Side-chain replacements in a minibinder against a Streptococcus phage protein

The target is a phage protein from Streptococcus, or possibly one domain of it: MTLEIIRTTKLEGHLKVGEETVKVMVAEFDANGRAHRNEWINNDELYNANRKEMRKQERAFQNKVFEIEDEILASLPAADESAED

The minibinder starts from this sequence: SMSEYEERLAKLPPITIKLSDDVIAIVEFDEENGKGFFDFEIKTKNFTGYIILDVDLNVKKLLVLGNPSVDVLKPYVDQVKPISKSLIEKYKQ

This is the structural model for those sequences.
Amino acid sequence: MTLEIIRTTKLEGHLKVGEETVKVMVAEFDANGRAHRNEWINNDELYNANRKEMRKQERAFQNKVFEIEDEILASLPAADESAED
Amino acid sequence: SMSEYEERLAKLPPITIKLSDDVIAIVEFDEENGKGFFDFEIKTKNFTGYIILDVDLNVKKLLVLGNPSVDVLKPYVDQVKPISKSLIEKYKQ
């Protein structure tokens, strides 16, 4: 008998105009640190009316996702030395 | 800091470009830390992805939503570089 504990990391970004959530972005990180990204827009009209700022914040979210990927990868036992299973 | 032509590009609204019957690109020019760049959103039937080009047309970032590899963006990189080049030439005049 063994106990296996799996810890997961998830980031969620909510882009809001006033009180309205206009876009949701999700990044879920697997055990190898690779992010699996999904998103959806809840209000196309508000998104498109603010597109430049929306894109700016989306890029900021993605930069945070890259930082976390790097952090997880650096914490893996084989990150420095390839090939350890 | 950005040059005069880059400031003019940054004031443009998003430009929607039909790359093919089922593929569009939406481009904007923006700035971070004094450096201008083009932000392309590539929308296909199968994926949405992003290509970031600097003003020298170097690829700075590739991102694909969902499961596909960033390699699916490779054919579109070659298509968007001429678009950025044309925009630079137009606004430098």

Every structure and outcome described here is predicted, and none is measured.

The first mutant changes binder glutamate 28 to leucine. The glutamate, on the second strand, lies against target Arg51 and Lys52 and forms a salt bridge with the arginine. Computed binding goes up, and this becomes the parent sequence. Leu28 rests against target Lys52 and Arg55, suggesting that covering the hydrocarbon stems of these basic residues is worth more here than an ion pair.

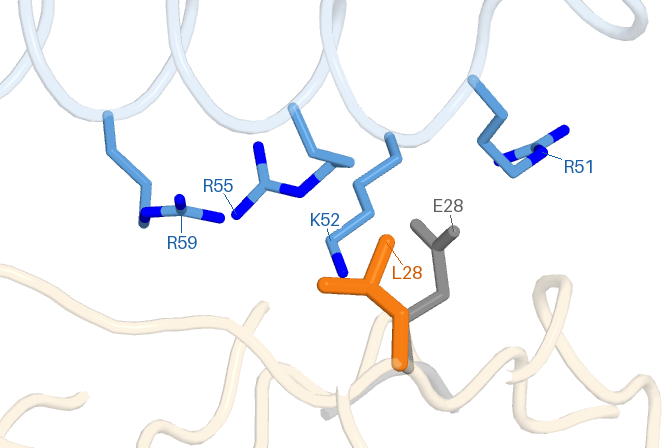
Glutamate 28 to leucine, with the old side chain in gray, the new one in orange, and target Arg51, Lys52, Arg55 and Arg59 in blue. In every panel, a dashed line is a polar contact in that particular model; the text follows the consensus of the predictions, so the two can differ.

On the binder's third strand, aspartate 39 to tyrosine replaces a residue that pairs with target Arg55 and Arg59. Computed binding goes down sharply. No reliable bound arrangement emerges, probably because a bulky, neutral ring cannot stand in for a carboxylate shared between arginines.

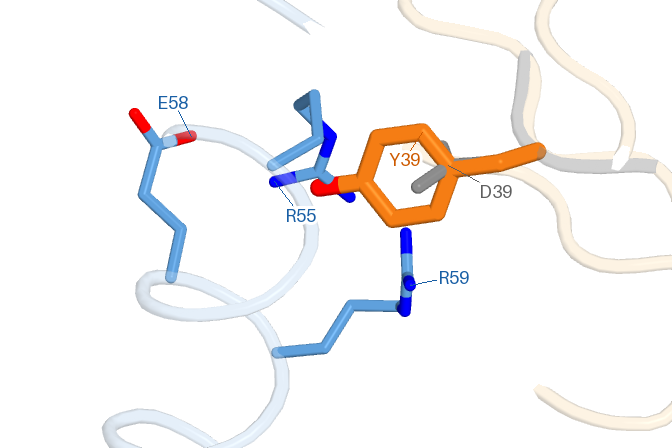
Aspartate 39 to tyrosine, superimposed on the parent's pose, with target Arg55, Glu58 and Arg59.

The next mutant combines isoleucine 26 to leucine with glutamate 41 to glutamine. Both original residues meet target Arg51, the isoleucine by packing and the glutamate through a salt bridge. The result is a large drop in computed binding, and the binder cannot be placed with confidence. The lost charge is the likelier cause, although this pairing does not separate the replacements.

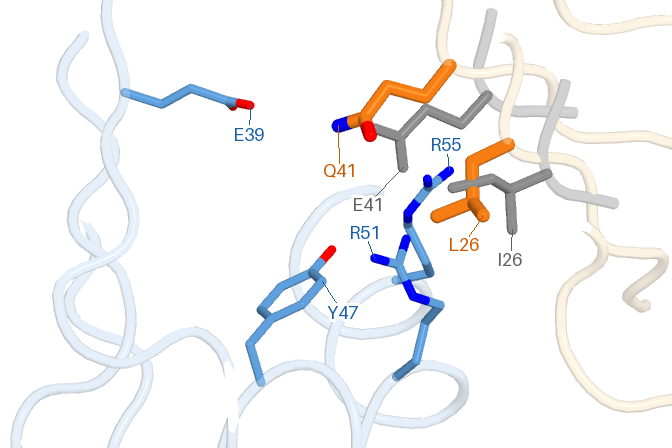
Isoleucine 26 to leucine and glutamate 41 to glutamine, near target Glu39, Tyr47, Arg51 and Arg55.

Leucine 28 to tyrosine and phenylalanine 29 to valine alter neighbors on the second strand. Leu28 touches target Lys52 and Arg55, while the backbone of Phe29 hydrogen-bonds to that lysine. Computed binding falls steeply. Val29 keeps the backbone bond and Tyr28 adds a hydrogen bond to target Arg51, but binder Pro14 and Ile26 lose contact with that arginine. The larger ring may disturb the surrounding packing.

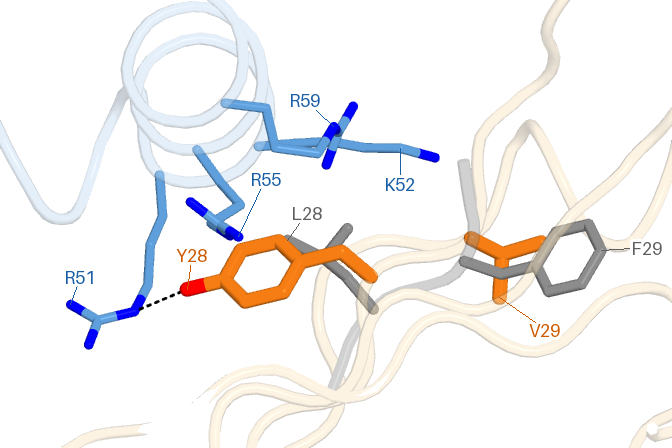
Leucine 28 to tyrosine and phenylalanine 29 to valine, with target Arg51, Lys52, Arg55 and Arg59.

Phenylalanine 37 to aspartate puts an acid where a third-strand ring leans on target Arg59. Computed binding goes far down, leaving no dependable model of the complex. Although the charges are complementary, this position appears to need nonpolar bulk against the arginine.

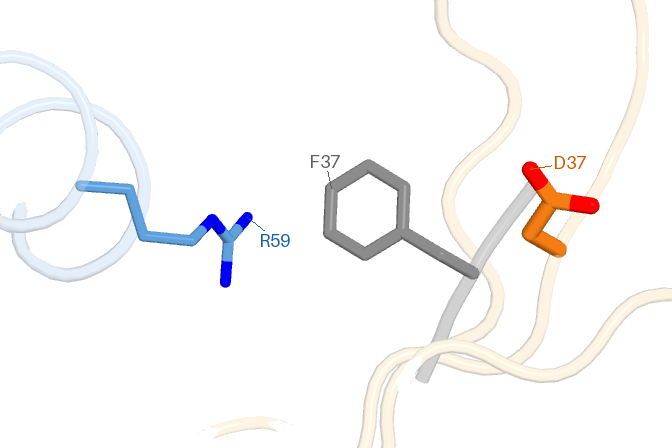
Phenylalanine 37 to aspartate, beside target Arg59.

Aspartate 30 to tryptophan comes together with aspartate 39 to asparagine. Binder Asp30 touches target Lys52 and pairs with Arg59, and binder Asp39 bridges target Arg55 and Arg59. The loss of computed binding is large, and the binder's placement becomes uncertain. Stripping negative charge from around target Arg59 is a plausible cause, though the size of tryptophan may also contribute.

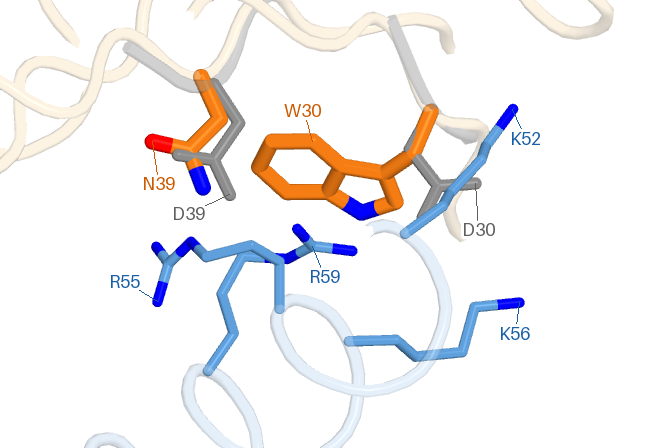
Aspartate 30 to tryptophan and aspartate 39 to asparagine, superimposed on the parent's pose, with target Lys52, Arg55, Lys56 and Arg59.

On the fifth strand, leucine 63 to phenylalanine enlarges a side chain that contacts target Arg37 and Gln62. Computed binding stays about level, so the parent sequence keeps leucine. The ring preserves those contacts and reaches target Phe66, an addition that brings no evident benefit.

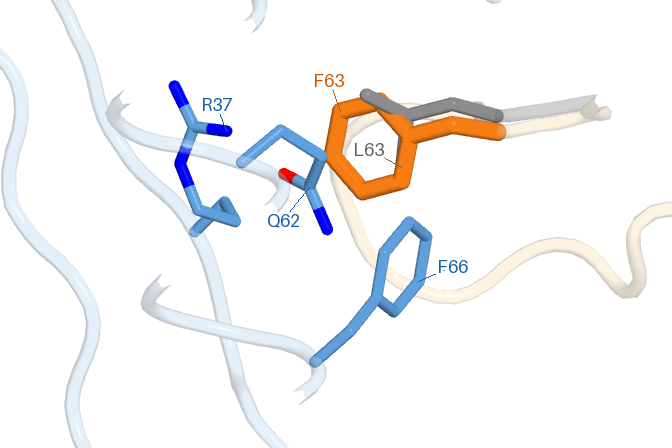
Leucine 63 to phenylalanine, with target Arg37, Gln62 and Phe66.

Another mutant joins leucine 28 to serine with leucine 63 to methionine. The former leucine covers target Lys52 and Arg55, and the latter meets target Arg37 and Gln62. Computed binding goes down markedly. Of these partners, Ser28 retains only Lys52 and Met63 only Gln62. New hydrogen bonds elsewhere seem unable to offset the thinner packing.

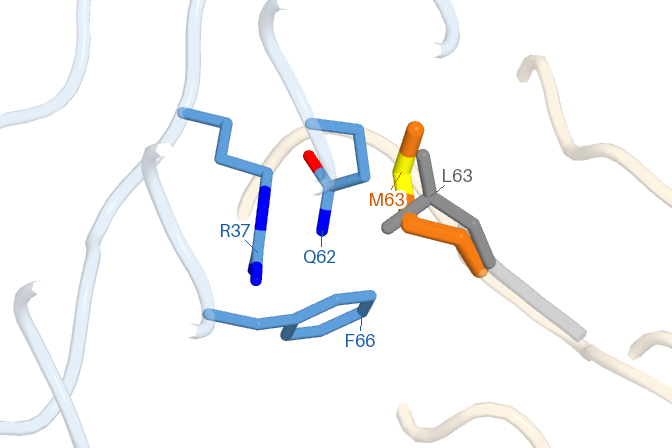
Leucine 63 to methionine, with target Arg37, Gln62 and Phe66.

Lysine 61 to phenylalanine and leucine 63 to arginine both fall on the fifth strand. In the parent sequence, Lys61 only grazes target Asn63 and Phe66, while Leu63 lies against target Arg37 and Gln62. Computed binding rises, and both replacements are carried forward. Phe61 settles against target Gln62 and Phe66, Arg63 forms a salt bridge with target Glu39 despite the nearby positive charge of target Arg37, and binder Ile52 now reaches target Arg59. The aromatic contact, the ion pair or both could supply the gain.

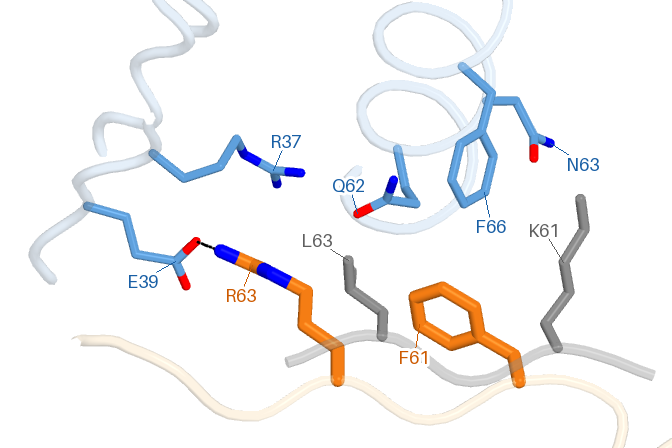
Lysine 61 to phenylalanine and leucine 63 to arginine, with target Arg37, Glu39, Gln62, Asn63 and Phe66.

Isoleucine 26 to leucine is next paired with arginine 63 to tyrosine. Ile26 touches target Arg51, and Arg63 pairs with target Glu39. There is little change in computed binding, and the parent sequence stands. Leu26 maintains its contact, which points to glutamine 41 as the cause of the earlier drop. Tyr63 hydrogen-bonds to target Arg55 and touches target Gln62, perhaps compensating for the missing salt bridge.

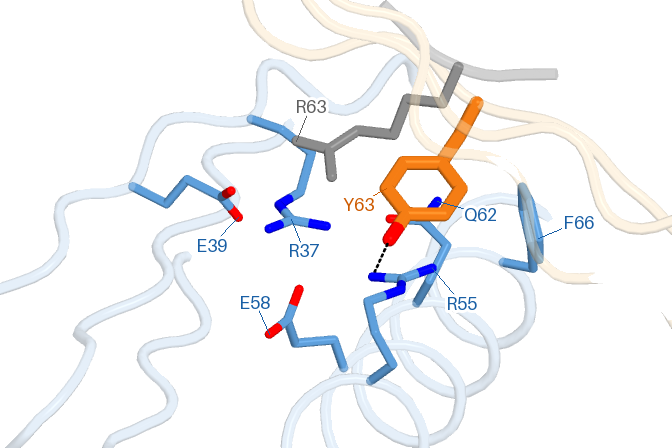
Arginine 63 to tyrosine, among target Arg37, Glu39, Arg55, Glu58, Gln62 and Phe66.

Phenylalanine 29 to threonine and glutamate 31 to aspartate return to the second strand. Phe29 engages target Lys52 through its backbone, and Glu31 has no persistent partner on the target. Computed binding drops a long way. The backbone bond survives, but binder Glu32 loses its salt bridge to target Arg59. The contacts explain little of so large an effect, and these side chains may instead support the binder's own fold.

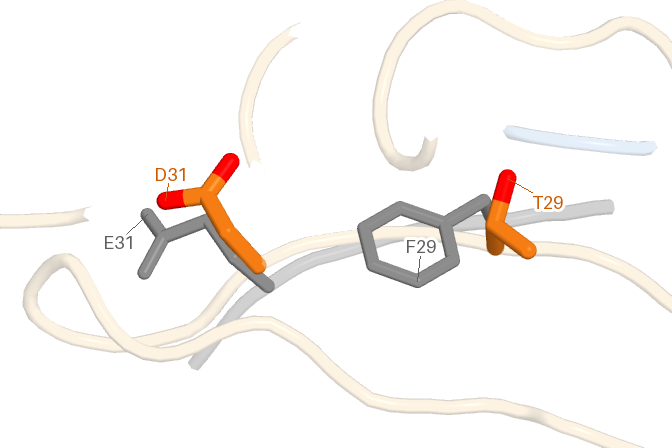
Phenylalanine 29 to threonine and glutamate 31 to aspartate, with no target residue near enough to draw.

Phenylalanine 37 to tyrosine and phenylalanine 61 to valine change the ring on target Arg59 and the ring on target Gln62 and Phe66, respectively. Together they send computed binding sharply down. Val61 makes no lasting target contact. Tyr37 gains a hydrogen bond to target Arg59, but binder Asp30 and Glu32 lose their salt bridges to it. Either the lost aromatic packing or the disrupted charge pairing could be responsible.

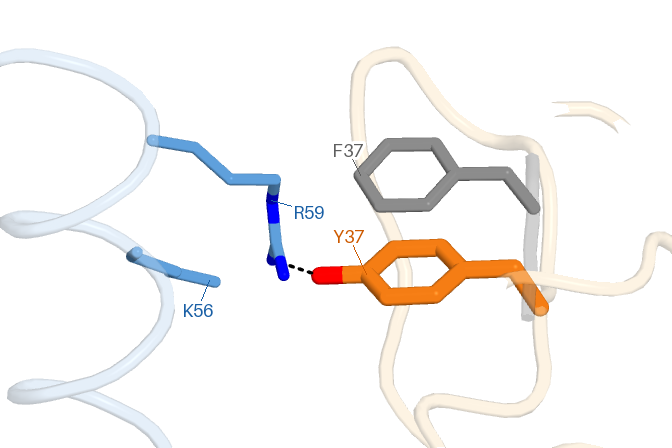
Phenylalanine 37 to tyrosine, with target Lys56 and Arg59.

Glutamate 32 to tryptophan and phenylalanine 37 to isoleucine both concern target Arg59, which pairs with the glutamate and lies against the ring. Computed binding goes up, and the mutant becomes the parent sequence. Trp32 spreads across target Arg59, Asn63 and Phe66, and both it and binder Asn33 hydrogen-bond to target Asn63. Ile37 preserves the nonpolar contact with the arginine. The broad indole surface probably outweighs the lost salt bridge, although neither replacement is tested alone.

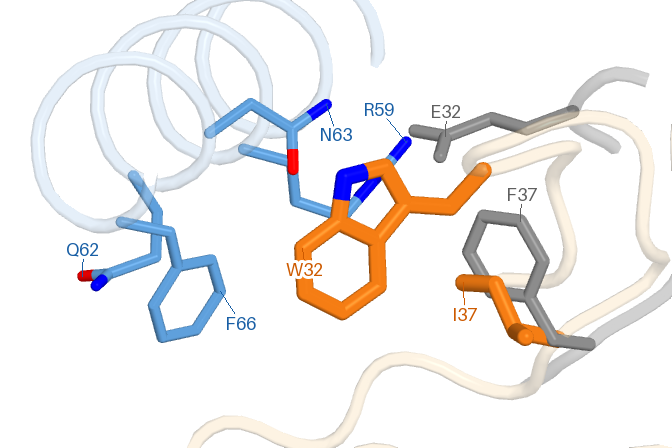
Glutamate 32 to tryptophan and phenylalanine 37 to isoleucine, with target Arg59, Gln62, Asn63 and Phe66.

Alanine 10 to lysine, in the binder's first helix, accompanies aspartate 30 to glutamate. Ala10 makes a backbone hydrogen bond to target Lys52, while Asp30 touches that lysine and now pairs with target Lys56 and Arg59. A steep fall in computed binding follows. Lys10 keeps the backbone bond, but Glu30 touches target Arg59 without any salt bridge, and binder Phe29 loses its bond to target Lys52. The longer acid may fit poorly, and an added lysine may be unwelcome near this basic surface.

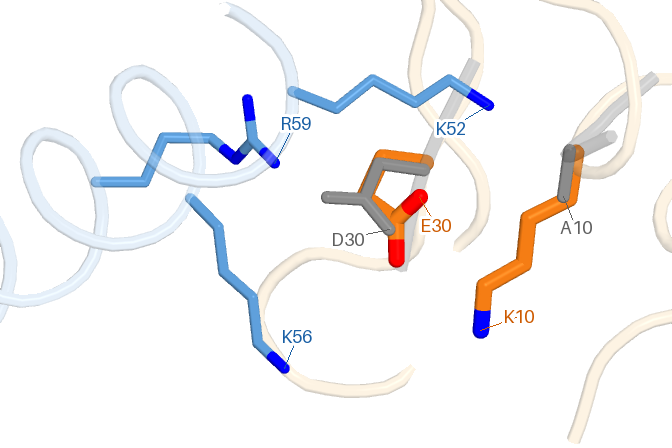
Alanine 10 to lysine and aspartate 30 to glutamate, with target Lys52, Lys56 and Arg59.

Asparagine 33 to glutamine is combined with arginine 63 to tyrosine. Asn33 hydrogen-bonds from a loop to target Asn63, and Arg63 touches target Arg37 while pairing with target Glu39. Computed binding goes down. Tyr63 again bonds to target Arg55, but Gln33 scarcely reaches target Asn63, and binder Trp32 loses its hold on that residue. Since the tyrosine is tolerated in an earlier mutant, the longer amide is the likelier cause.

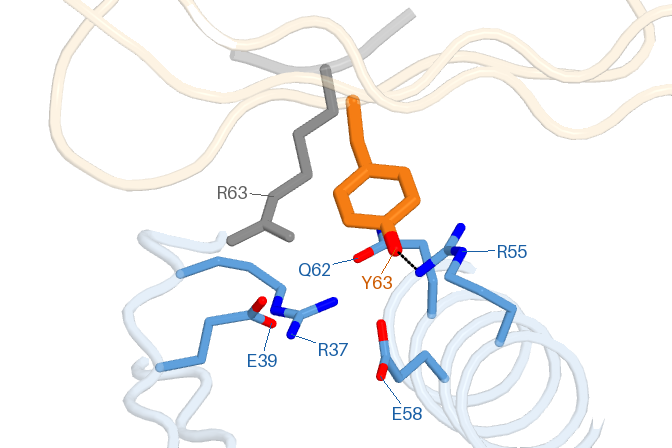
Arginine 63 to tyrosine, with target Arg37, Glu39, Arg55, Glu58 and Gln62.

Phenylalanine 61 to tyrosine adds a hydroxyl to the ring resting on target Gln62 and Phe66. Computed binding is essentially unchanged, and phenylalanine stays. Tyr61 keeps the packing and hydrogen-bonds to target Gln62, which may merely repay the cost of taking the hydroxyl out of water.

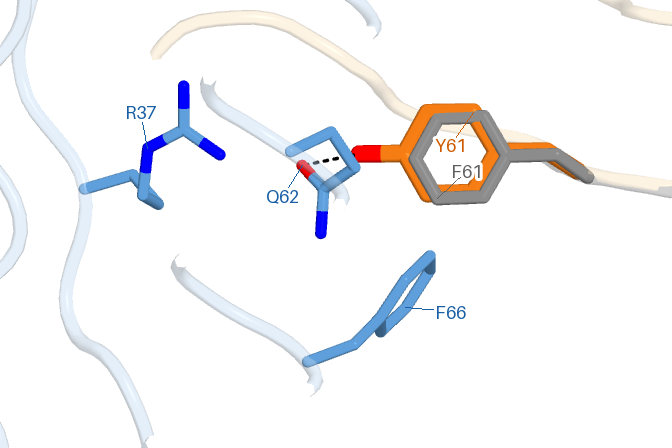
Phenylalanine 61 to tyrosine, with target Arg37, Gln62 and Phe66.

The best design overall carries Leu28, Trp32, Ile37, Phe61 and Arg63. Its computed binding is far above that of the starting design, and its interface is predicted with confidence. Its sequence is: SMSEYEERLAKLPPITIKLSDDVIAIVLFDEWNGKGIFDFEIKTKNFTGYIILDVDLNVKFLRVLGNPSVDVLKPYVDQVKPISKSLIEKYKQ

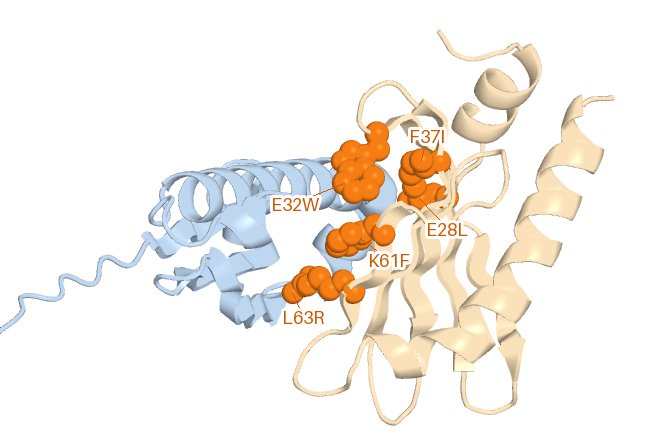
The whole final complex, with the target in pale blue, the binder in pale orange and side chains that differ from the start as orange spheres.

The predictions favor a binder that meets the target's basic helical surface with both acids and nonpolar side chains. The retained acids are Asp30 for target Lys56 and Arg59, Asp39 for target Arg55 and Arg59, and Glu41 for target Arg51. Beside them, binder position 28 suits leucine, and position 37 suits a hydrophobic residue such as isoleucine or phenylalanine. Around target Gln62, Asn63 and Phe66, the models favor tryptophan at binder position 32, asparagine at 33 and an aromatic ring at 61. Binder position 63 is more permissive, with arginine offering a salt bridge to target Glu39.

The same predictions argue against neutralizing the retained acids, lengthening Asp30, placing an acid at position 37, shrinking the ring at 61, or putting serine or tyrosine at 28, though most of these warnings come from paired replacements. They also favor leaving Phe29 and Glu31 in place, even though neither side chain has a steady partner on the target.